Student: How does a small helical binder grip a surface where exposed hydrophobic side chains lie among charged and polar ones?

Tutor: It must cover the greasy patches while giving nearby polar groups partners or access to water. Our example is a DUF4189 domain-containing protein from an unclassified Bdellovibrio. All structures and binding outcomes here are computed, not measured.

Student: The target sequence is: MMMRTTFAAFISLATLFITAPSHAQSRGPEDLQRRVYQLESTVYQLSQRLERLEYGAPDQGSRWWICTVKDSTWGTVYQNKAESRLQAAANATNNCIRASMAANCKAQPVCERL

The starting binder, with three helices, is: MSKETLKAIAELAEKIVTSGAFHDFKEEIRETLKDDPEEAEYLQKRVSDTQNNMIKVHDKIEDILN

Backbone model:
């Protein structure tokens, strides 16, 4: 049964991505290819499961969001607008990382619906 | 699939996307494959595409739950 395995794999992957120390010592190209494939496969299977669920048409309200991330060291703020709250949050975080460094951009994005 | 399971997946997806984990992985790819920048760029693109797909999964779940 792939559905329960897919959810368990997603939870395990997320735990390794977010909380696990870098205890995997293999940094070779084969290890990278395997990890990319596993990440892709997990997200793809989740997407397939969601696509198979029957739902009524979603409300079509276009909802613009603005999200802000503050650099924890320098106080500079980075913003992004998108029709997806998470997309705006991810973009704002990426803007902070590109201008500064990931360690300074870990504050939770603050988002407002426009 | 239960609403509780969907909510847990969406919350976890958001945490992963906003944690910088995808950025950190792309930097690991660049460093490990610094002698093969074409392969590094290829893998980095696949990681970026996967981040976008995770955001779509999250957004679909939010549509289902709202």
């Amino acid at each position: 049964m792939m559905m329960r395995t897919t959810f368990a794999a997603f939870i395990s992957l997320a735990t390794l991505f977010i909380t696990a120390p870098s205890h995997a010592q293999s940094r070779g190209p084969e290890d990278l290819q395997r990890r990319v494939y596993q990440l892709e496969s997990t997200v793809y299977q989740l997407s397939q499961r969601l696509e198979r669920l029957e739902y009524g048409a979603p409300d079509q309200g276009s909802r613009w969001w603005i999200c802000t991330v503050k650099d924890s060291t320098w106080g500079t703020v980075y913003q992004n607008k998108a029709e997806s709250r998470l997309q705006a949050a991810a973009n704002a975080t990426n803007n902070c990382i590109r201008a500064s460094m990931a360690a300074n951009c870990k504050a939770q994005p603050v988002c407002e619906r426009l | 699939m239960s609403k509780e399971t969907l909510k847990a997946i969406a919350e976890l997806a958001e945490k992963i996307v906003t944690s910088g984990a995808f950025h950190d992985f792309k930097e690991e790819i660049r460093e490990t494959l610094k002698d093969d920048p074409e392969e590094a760029e290829y893998l980095q693109k696949r990681v970026s595409d996967t981040q976008n797909n995770m955001i779509k999964v999250h957004d679909k779940i939010e549509d289902i739950l709202n």

Every substitution is in the binder, and each candidate builds on the running best, initially this design.

First comes M1W+I16Y+A21I+L43Q. Near the binder's tip, M1 touches target R49; I16 meets target A14, F17 and I18, A21 meets target F17, and L43 meets target Q33. Does binding survive intact?

Tutor: No, it is predicted to weaken, so the starting design stays. W1 spreads over target L46 and L50, but positions 16 and 21 leave target F17, and binder I9 loses target F7 and F10. Disrupted aromatic packing may outweigh the gain.

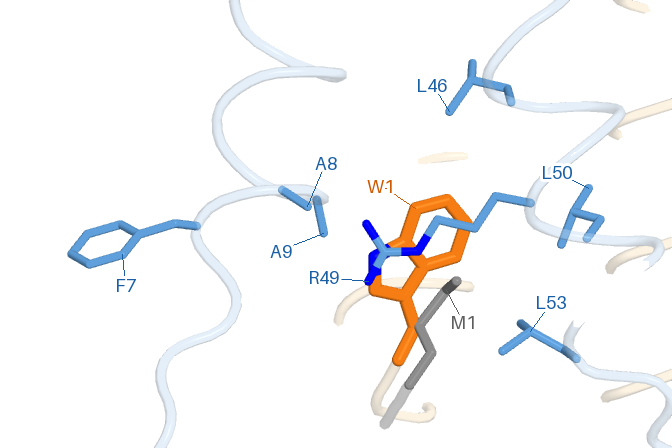
M1W is shown near target L46, R49 and L50, with the old side chain gray, the new one orange and target residues blue. Dashes in these pictures mark polar contacts in a single prediction; the text counts only contacts that most of the models share.

Student: Binder T18, in helix 1, touches target P109, while D63, in helix 3, has no steady partner. Is binding worse or better with T18I+D63Y?

Tutor: Better, the prediction says, making this the running best. I18 adds target L86, and Y63 reaches target A57 and Q60. Either could help by burying more surface.

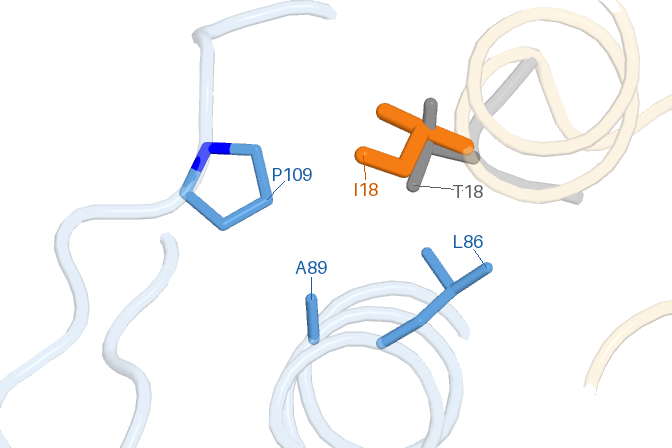
T18I is shown with target L86, A89 and P109.

Student: Binder E14 forms a salt bridge with target R85, and E39 hydrogen-bonds to target Q33. F22 and I61 touch target L39 and L50, respectively. Is E14T+F22I+E39A+I61L likely to hurt?

Tutor: Yes, predicted binding falls, and we discard it. I22 shifts to target F17, and L61 keeps its partner. Both polar links vanish, a plausible but unisolated cause.

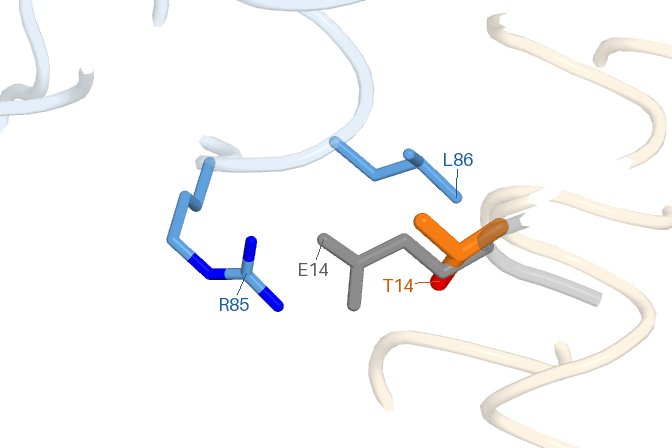
E14T is shown with target R85 and L86.

Student: Binder H58, in helix 3, rests against target L86. Would you expect H58I to help?

Tutor: No, it should hinder engagement, so histidine stays. Isoleucine still touches that leucine, and the contacts offer no clear explanation.

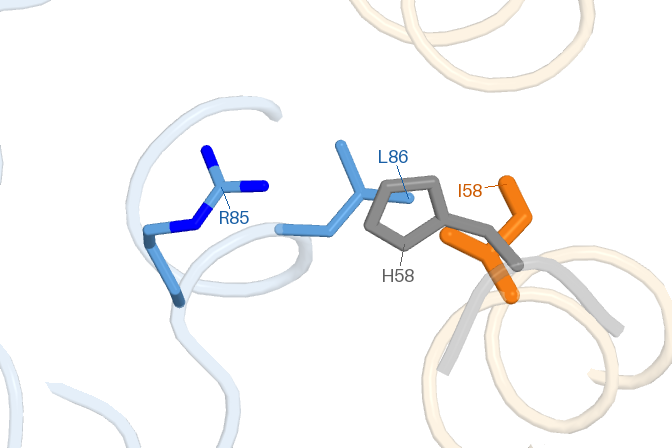
H58I is shown with target R85 and L86.

Student: In helix 1, A8 touches target F7, and I9 touches target F7, F10 and L46. Is the target bound less tightly after A8L+I9Y?

Tutor: Yes, less tightly in the model, so neither is kept. L8 adds target F10, while Y9 trades target F7 for L50. The bulkier pair may shift the helix, since binder I16 also loses target A14.

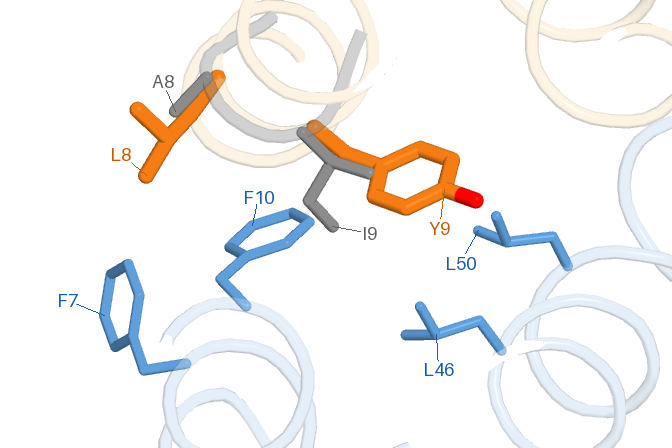
A8L+I9Y is shown with target F7, F10, L46 and L50.

Student: Binder L33, in helix 2, touches target P29 and L32, and A8 still meets target F7. After A8L+L33F, how well does it bind?

Tutor: About as well as before, by prediction, so the running best stands. L8 keeps its partner and F33 adds target Q33, but binder I9 loses target F7, perhaps offsetting that.

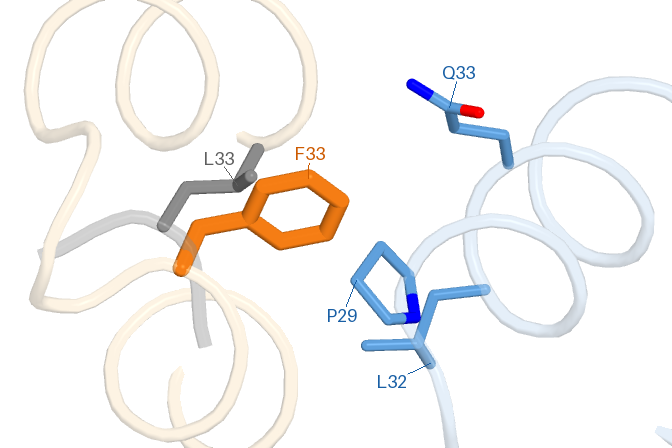
L33F is shown with target P29, L32 and Q33.

Student: Take that pair again within A8L+V17A+D24L+L33F. Binder V17 touches target L86, and D24 grazes target A102. Does binding survive intact?

Tutor: Yes, and it is predicted to improve, so all four carry forward. A17 retains target L86, and L24 only brushes target I97 and A102. The previous candidate points to V17A, D24L or both, possibly through relieved crowding or removal of a charge near hydrophobic surface.

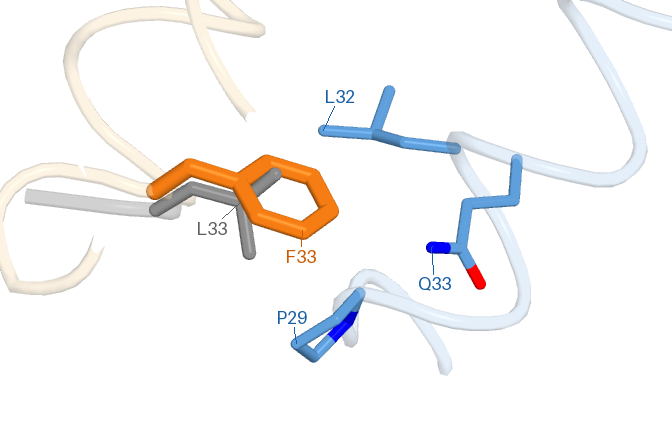
L33F is shown in this candidate with target P29, L32 and Q33.

Student: Binder H23, in helix 2, lies against target N94 and I97. Is binding worse or better with H23L?

Tutor: Most likely better, and it joins the running best. Leucine keeps both contacts and adds target R98. It probably suits the nonpolar isoleucine and arginine's hydrocarbon stem.

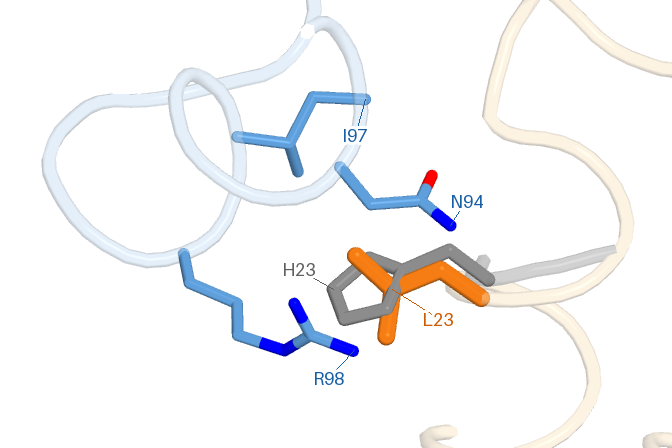
H23L is shown with target N94, I97 and R98.

Student: Binder I18 now touches target A89 and P109. R46, in helix 3, touches target V36 and forms a salt bridge with target E40. Is I18L+R46S likely to hurt?

Tutor: Yes, the model expects it to, so both are dropped. L18 adds target L86 and A90, but S46 loses target V36 and replaces the salt bridge with a hydrogen bond. Losing the charge pair may outweigh the added packing.

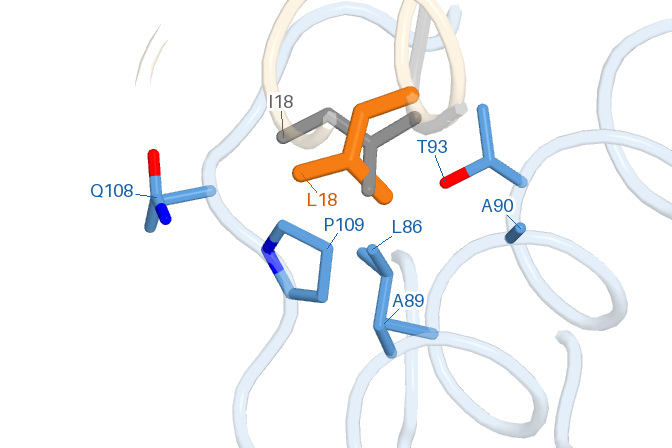
I18L is shown with target L86, A89, A90 and P109.

Student: Binder I55, in helix 3, sits against target L86 and Q87. Would you expect I55H to help?

Tutor: No, it should hinder engagement severely, so isoleucine stays. Histidine retains only target L86. A flat, polar ring probably fits here poorly compared with a branched hydrocarbon.

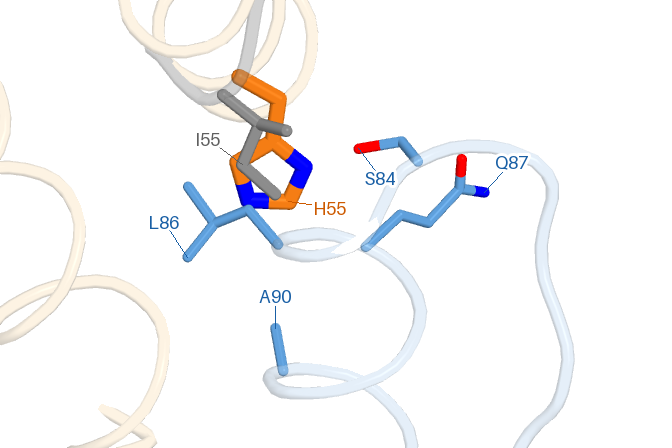
I55H is shown with target S84, L86, Q87 and A90.

Student: Binder L12, in helix 1, covers target F10, I11 and A14. Is the target bound less tightly after L12Q?

Tutor: No, about equally tightly in the prediction, and the running best stands. Glutamine keeps only target F10, suggesting that the other contacts contribute little.

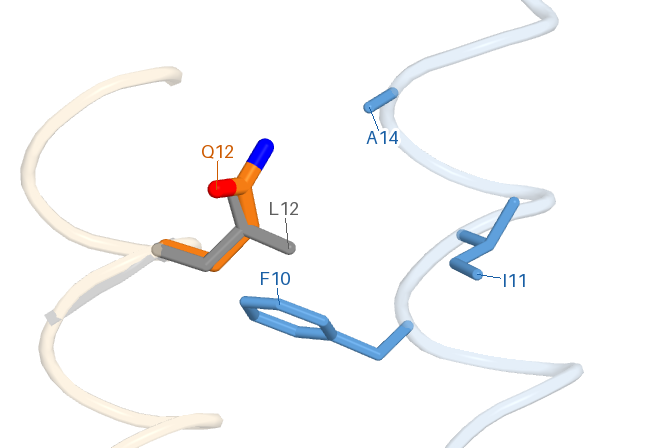
L12Q is shown with target F10, I11 and A14.

Student: Binder I9 touches target F10 and L46, while S19, late in helix 1, skims target I97. After I9L+S19F, how well does it bind?

Tutor: Far less well, by prediction, so we discard it. The model cannot place the binder reliably, leaving no contacts to interpret. Altered branching or the added ring could be responsible.

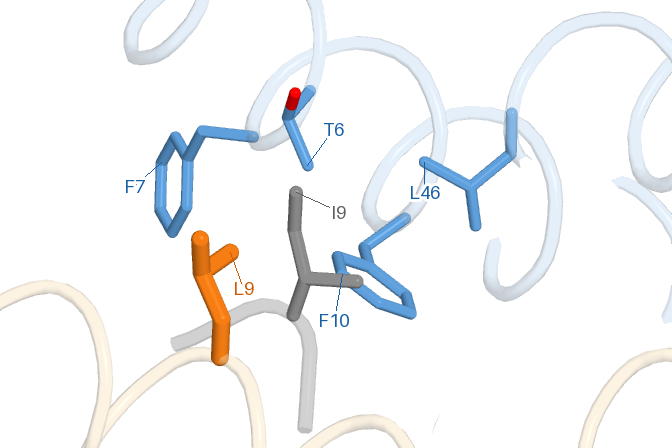
I9L is shown with target T6, F7, F10 and L46.

Student: Binder F33 touches target P29, L32 and Q33, and N53, in helix 3, grazes target V43. Does binding survive F33Y+N53L intact?

Tutor: Yes, it is predicted to hold about level, and neither is adopted. Y33 hydrogen-bonds to target Q33 and the P29 backbone, while L53 meets target V43 and S47. Those bonds may merely replace bonds to water.

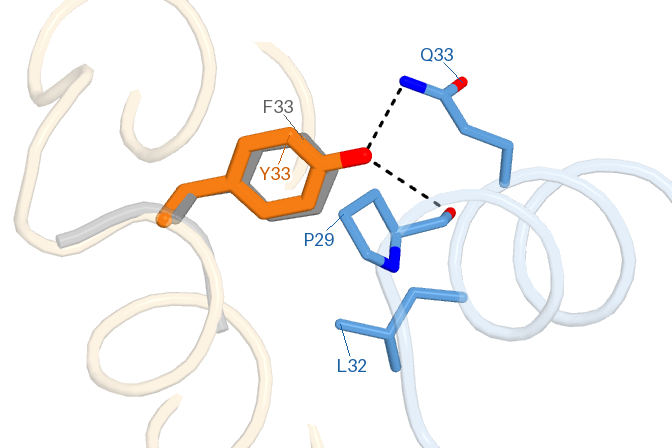
F33Y is shown with target P29, L32 and Q33.

Student: Binder L12 still covers target F10, I11 and A14. E28 pairs with target R35, D59 hydrogen-bonds to target S84, and I61 touches target L50. Is binding worse or better with L12D+E28K+D59T+I61V?

Tutor: Worse, the model suggests, so none is kept. D12 shifts to target S12 and L13, K28 loses the salt bridge, T59 loses the hydrogen bond, and V61 keeps its partner. A charge beside hydrophobic surface or the broken polar links could explain it.

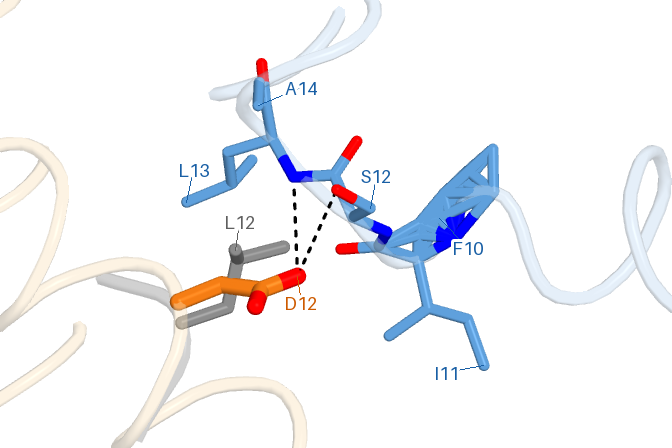
L12D is shown with target F10, I11, S12, L13 and A14.

Student: Is I61V alone, shortening that helix 3 side chain against target L50, likely to hurt?

Tutor: No, the predicted interaction stays about the same, and we retain isoleucine. Valine still reaches target L50, so the previous loss probably involves the other substitutions.

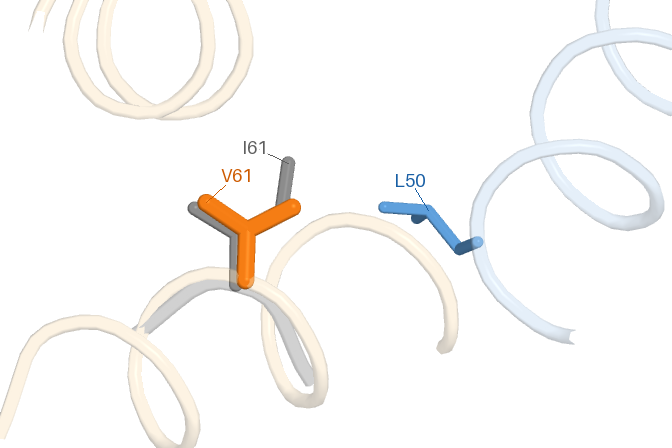
I61V is shown with target L50.

Student: Binder L8 touches target F7, and I55 meets target L86 and Q87. Would you expect L8I+I55N to help?

Tutor: No, predicted binding drops sharply, and both are rejected. Both positions keep those partners. L8I could contribute, but the resemblance to I55H suggests that polarity at 55 is costly.

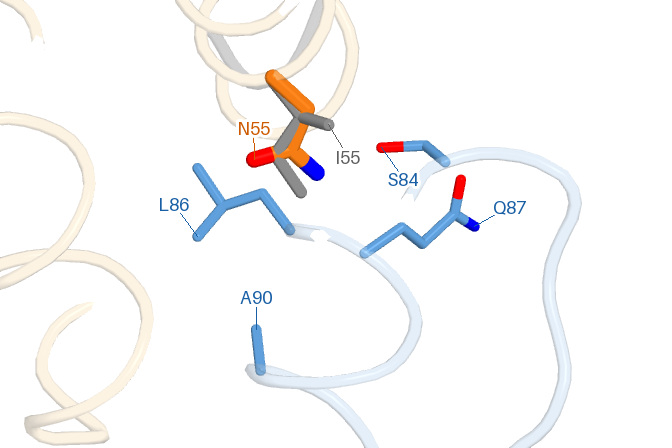
I55N is shown with target S84, L86, Q87 and A90.

Student: Binder L43, in helix 3, touches target Q33 and V36. Is the target bound less tightly after L43I?

Tutor: No, predicted binding is similar, so leucine stays. Isoleucine keeps target V36, while both its contact and binder E39's hydrogen bond with target Q33 disappear. Those links appear dispensable here.

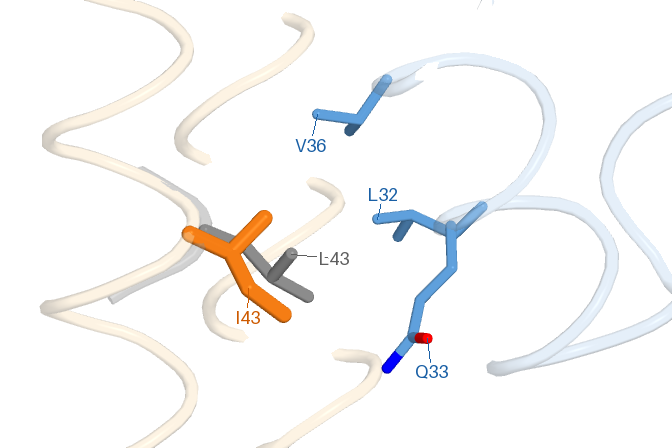
L43I is shown with target L32, Q33 and V36.

Student: Binder L23 touches target N94, I97 and R98, while V57, in helix 3, meets target L46, S47 and L50. After L23N+V57I, how well does it bind?

Tutor: Much less well in the model, so it is set aside. N23 retains only target N94, while I57 keeps its partners. Lost hydrophobic cover at 23 would fit the H23L result, though crowding at 57 remains possible.

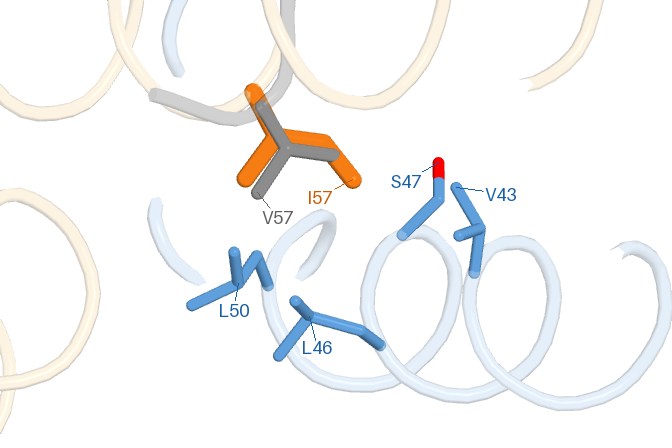
V57I is shown with target V43, L46, S47 and L50.

Student: Which design is best overall?

Tutor: The one carrying A8L+V17A+T18I+H23L+D24L+L33F+D63Y, with a confidently modelled interface and far better predicted binding than the start.

Its sequence is: MSKETLKLIAELAEKIAISGAFLLFKEEIRETFKDDPEEAEYLQKRVSDTQNNMIKVHDKIEYILN

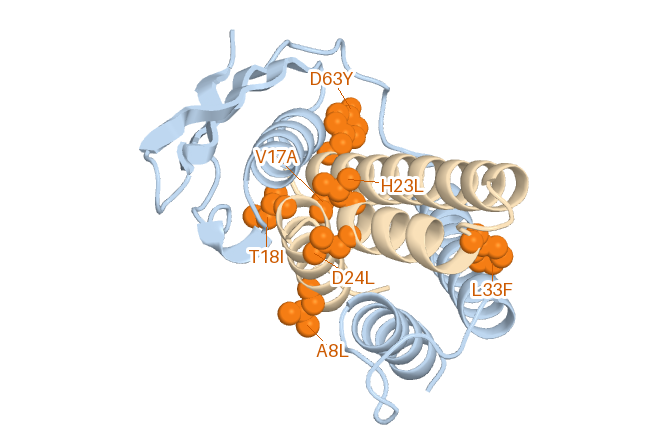
The whole final complex shows the target in pale blue, the binder in pale orange and the substituted side chains as orange spheres.

Student: What does this target want from a binder?

Tutor: The predictions most clearly favor leucine at binder 23 against target I97 and R98, isoleucine at 55 against target L86 and Q87, and histidine over isoleucine at 58. In the modelled interface, binder I9, I16, F22, F25 and V57 cover the hydrophobic surface around target F10, F17, L39 and L46.

Grouped substitutions give weaker support for binder I18, Y63, A17 and L24, and for keeping the salt bridges from binder E14, E28 and R46 to target R85, R35 and E40, respectively. Binder positions 33, 43 and 61 appear to tolerate similar side chains, and 12 accepts glutamine.

The predictions argue against polar residues at binder 23 and 55, and suggest caution about changing I9 or adding bulk at 19. Extra contacts alone do not ensure better predicted binding.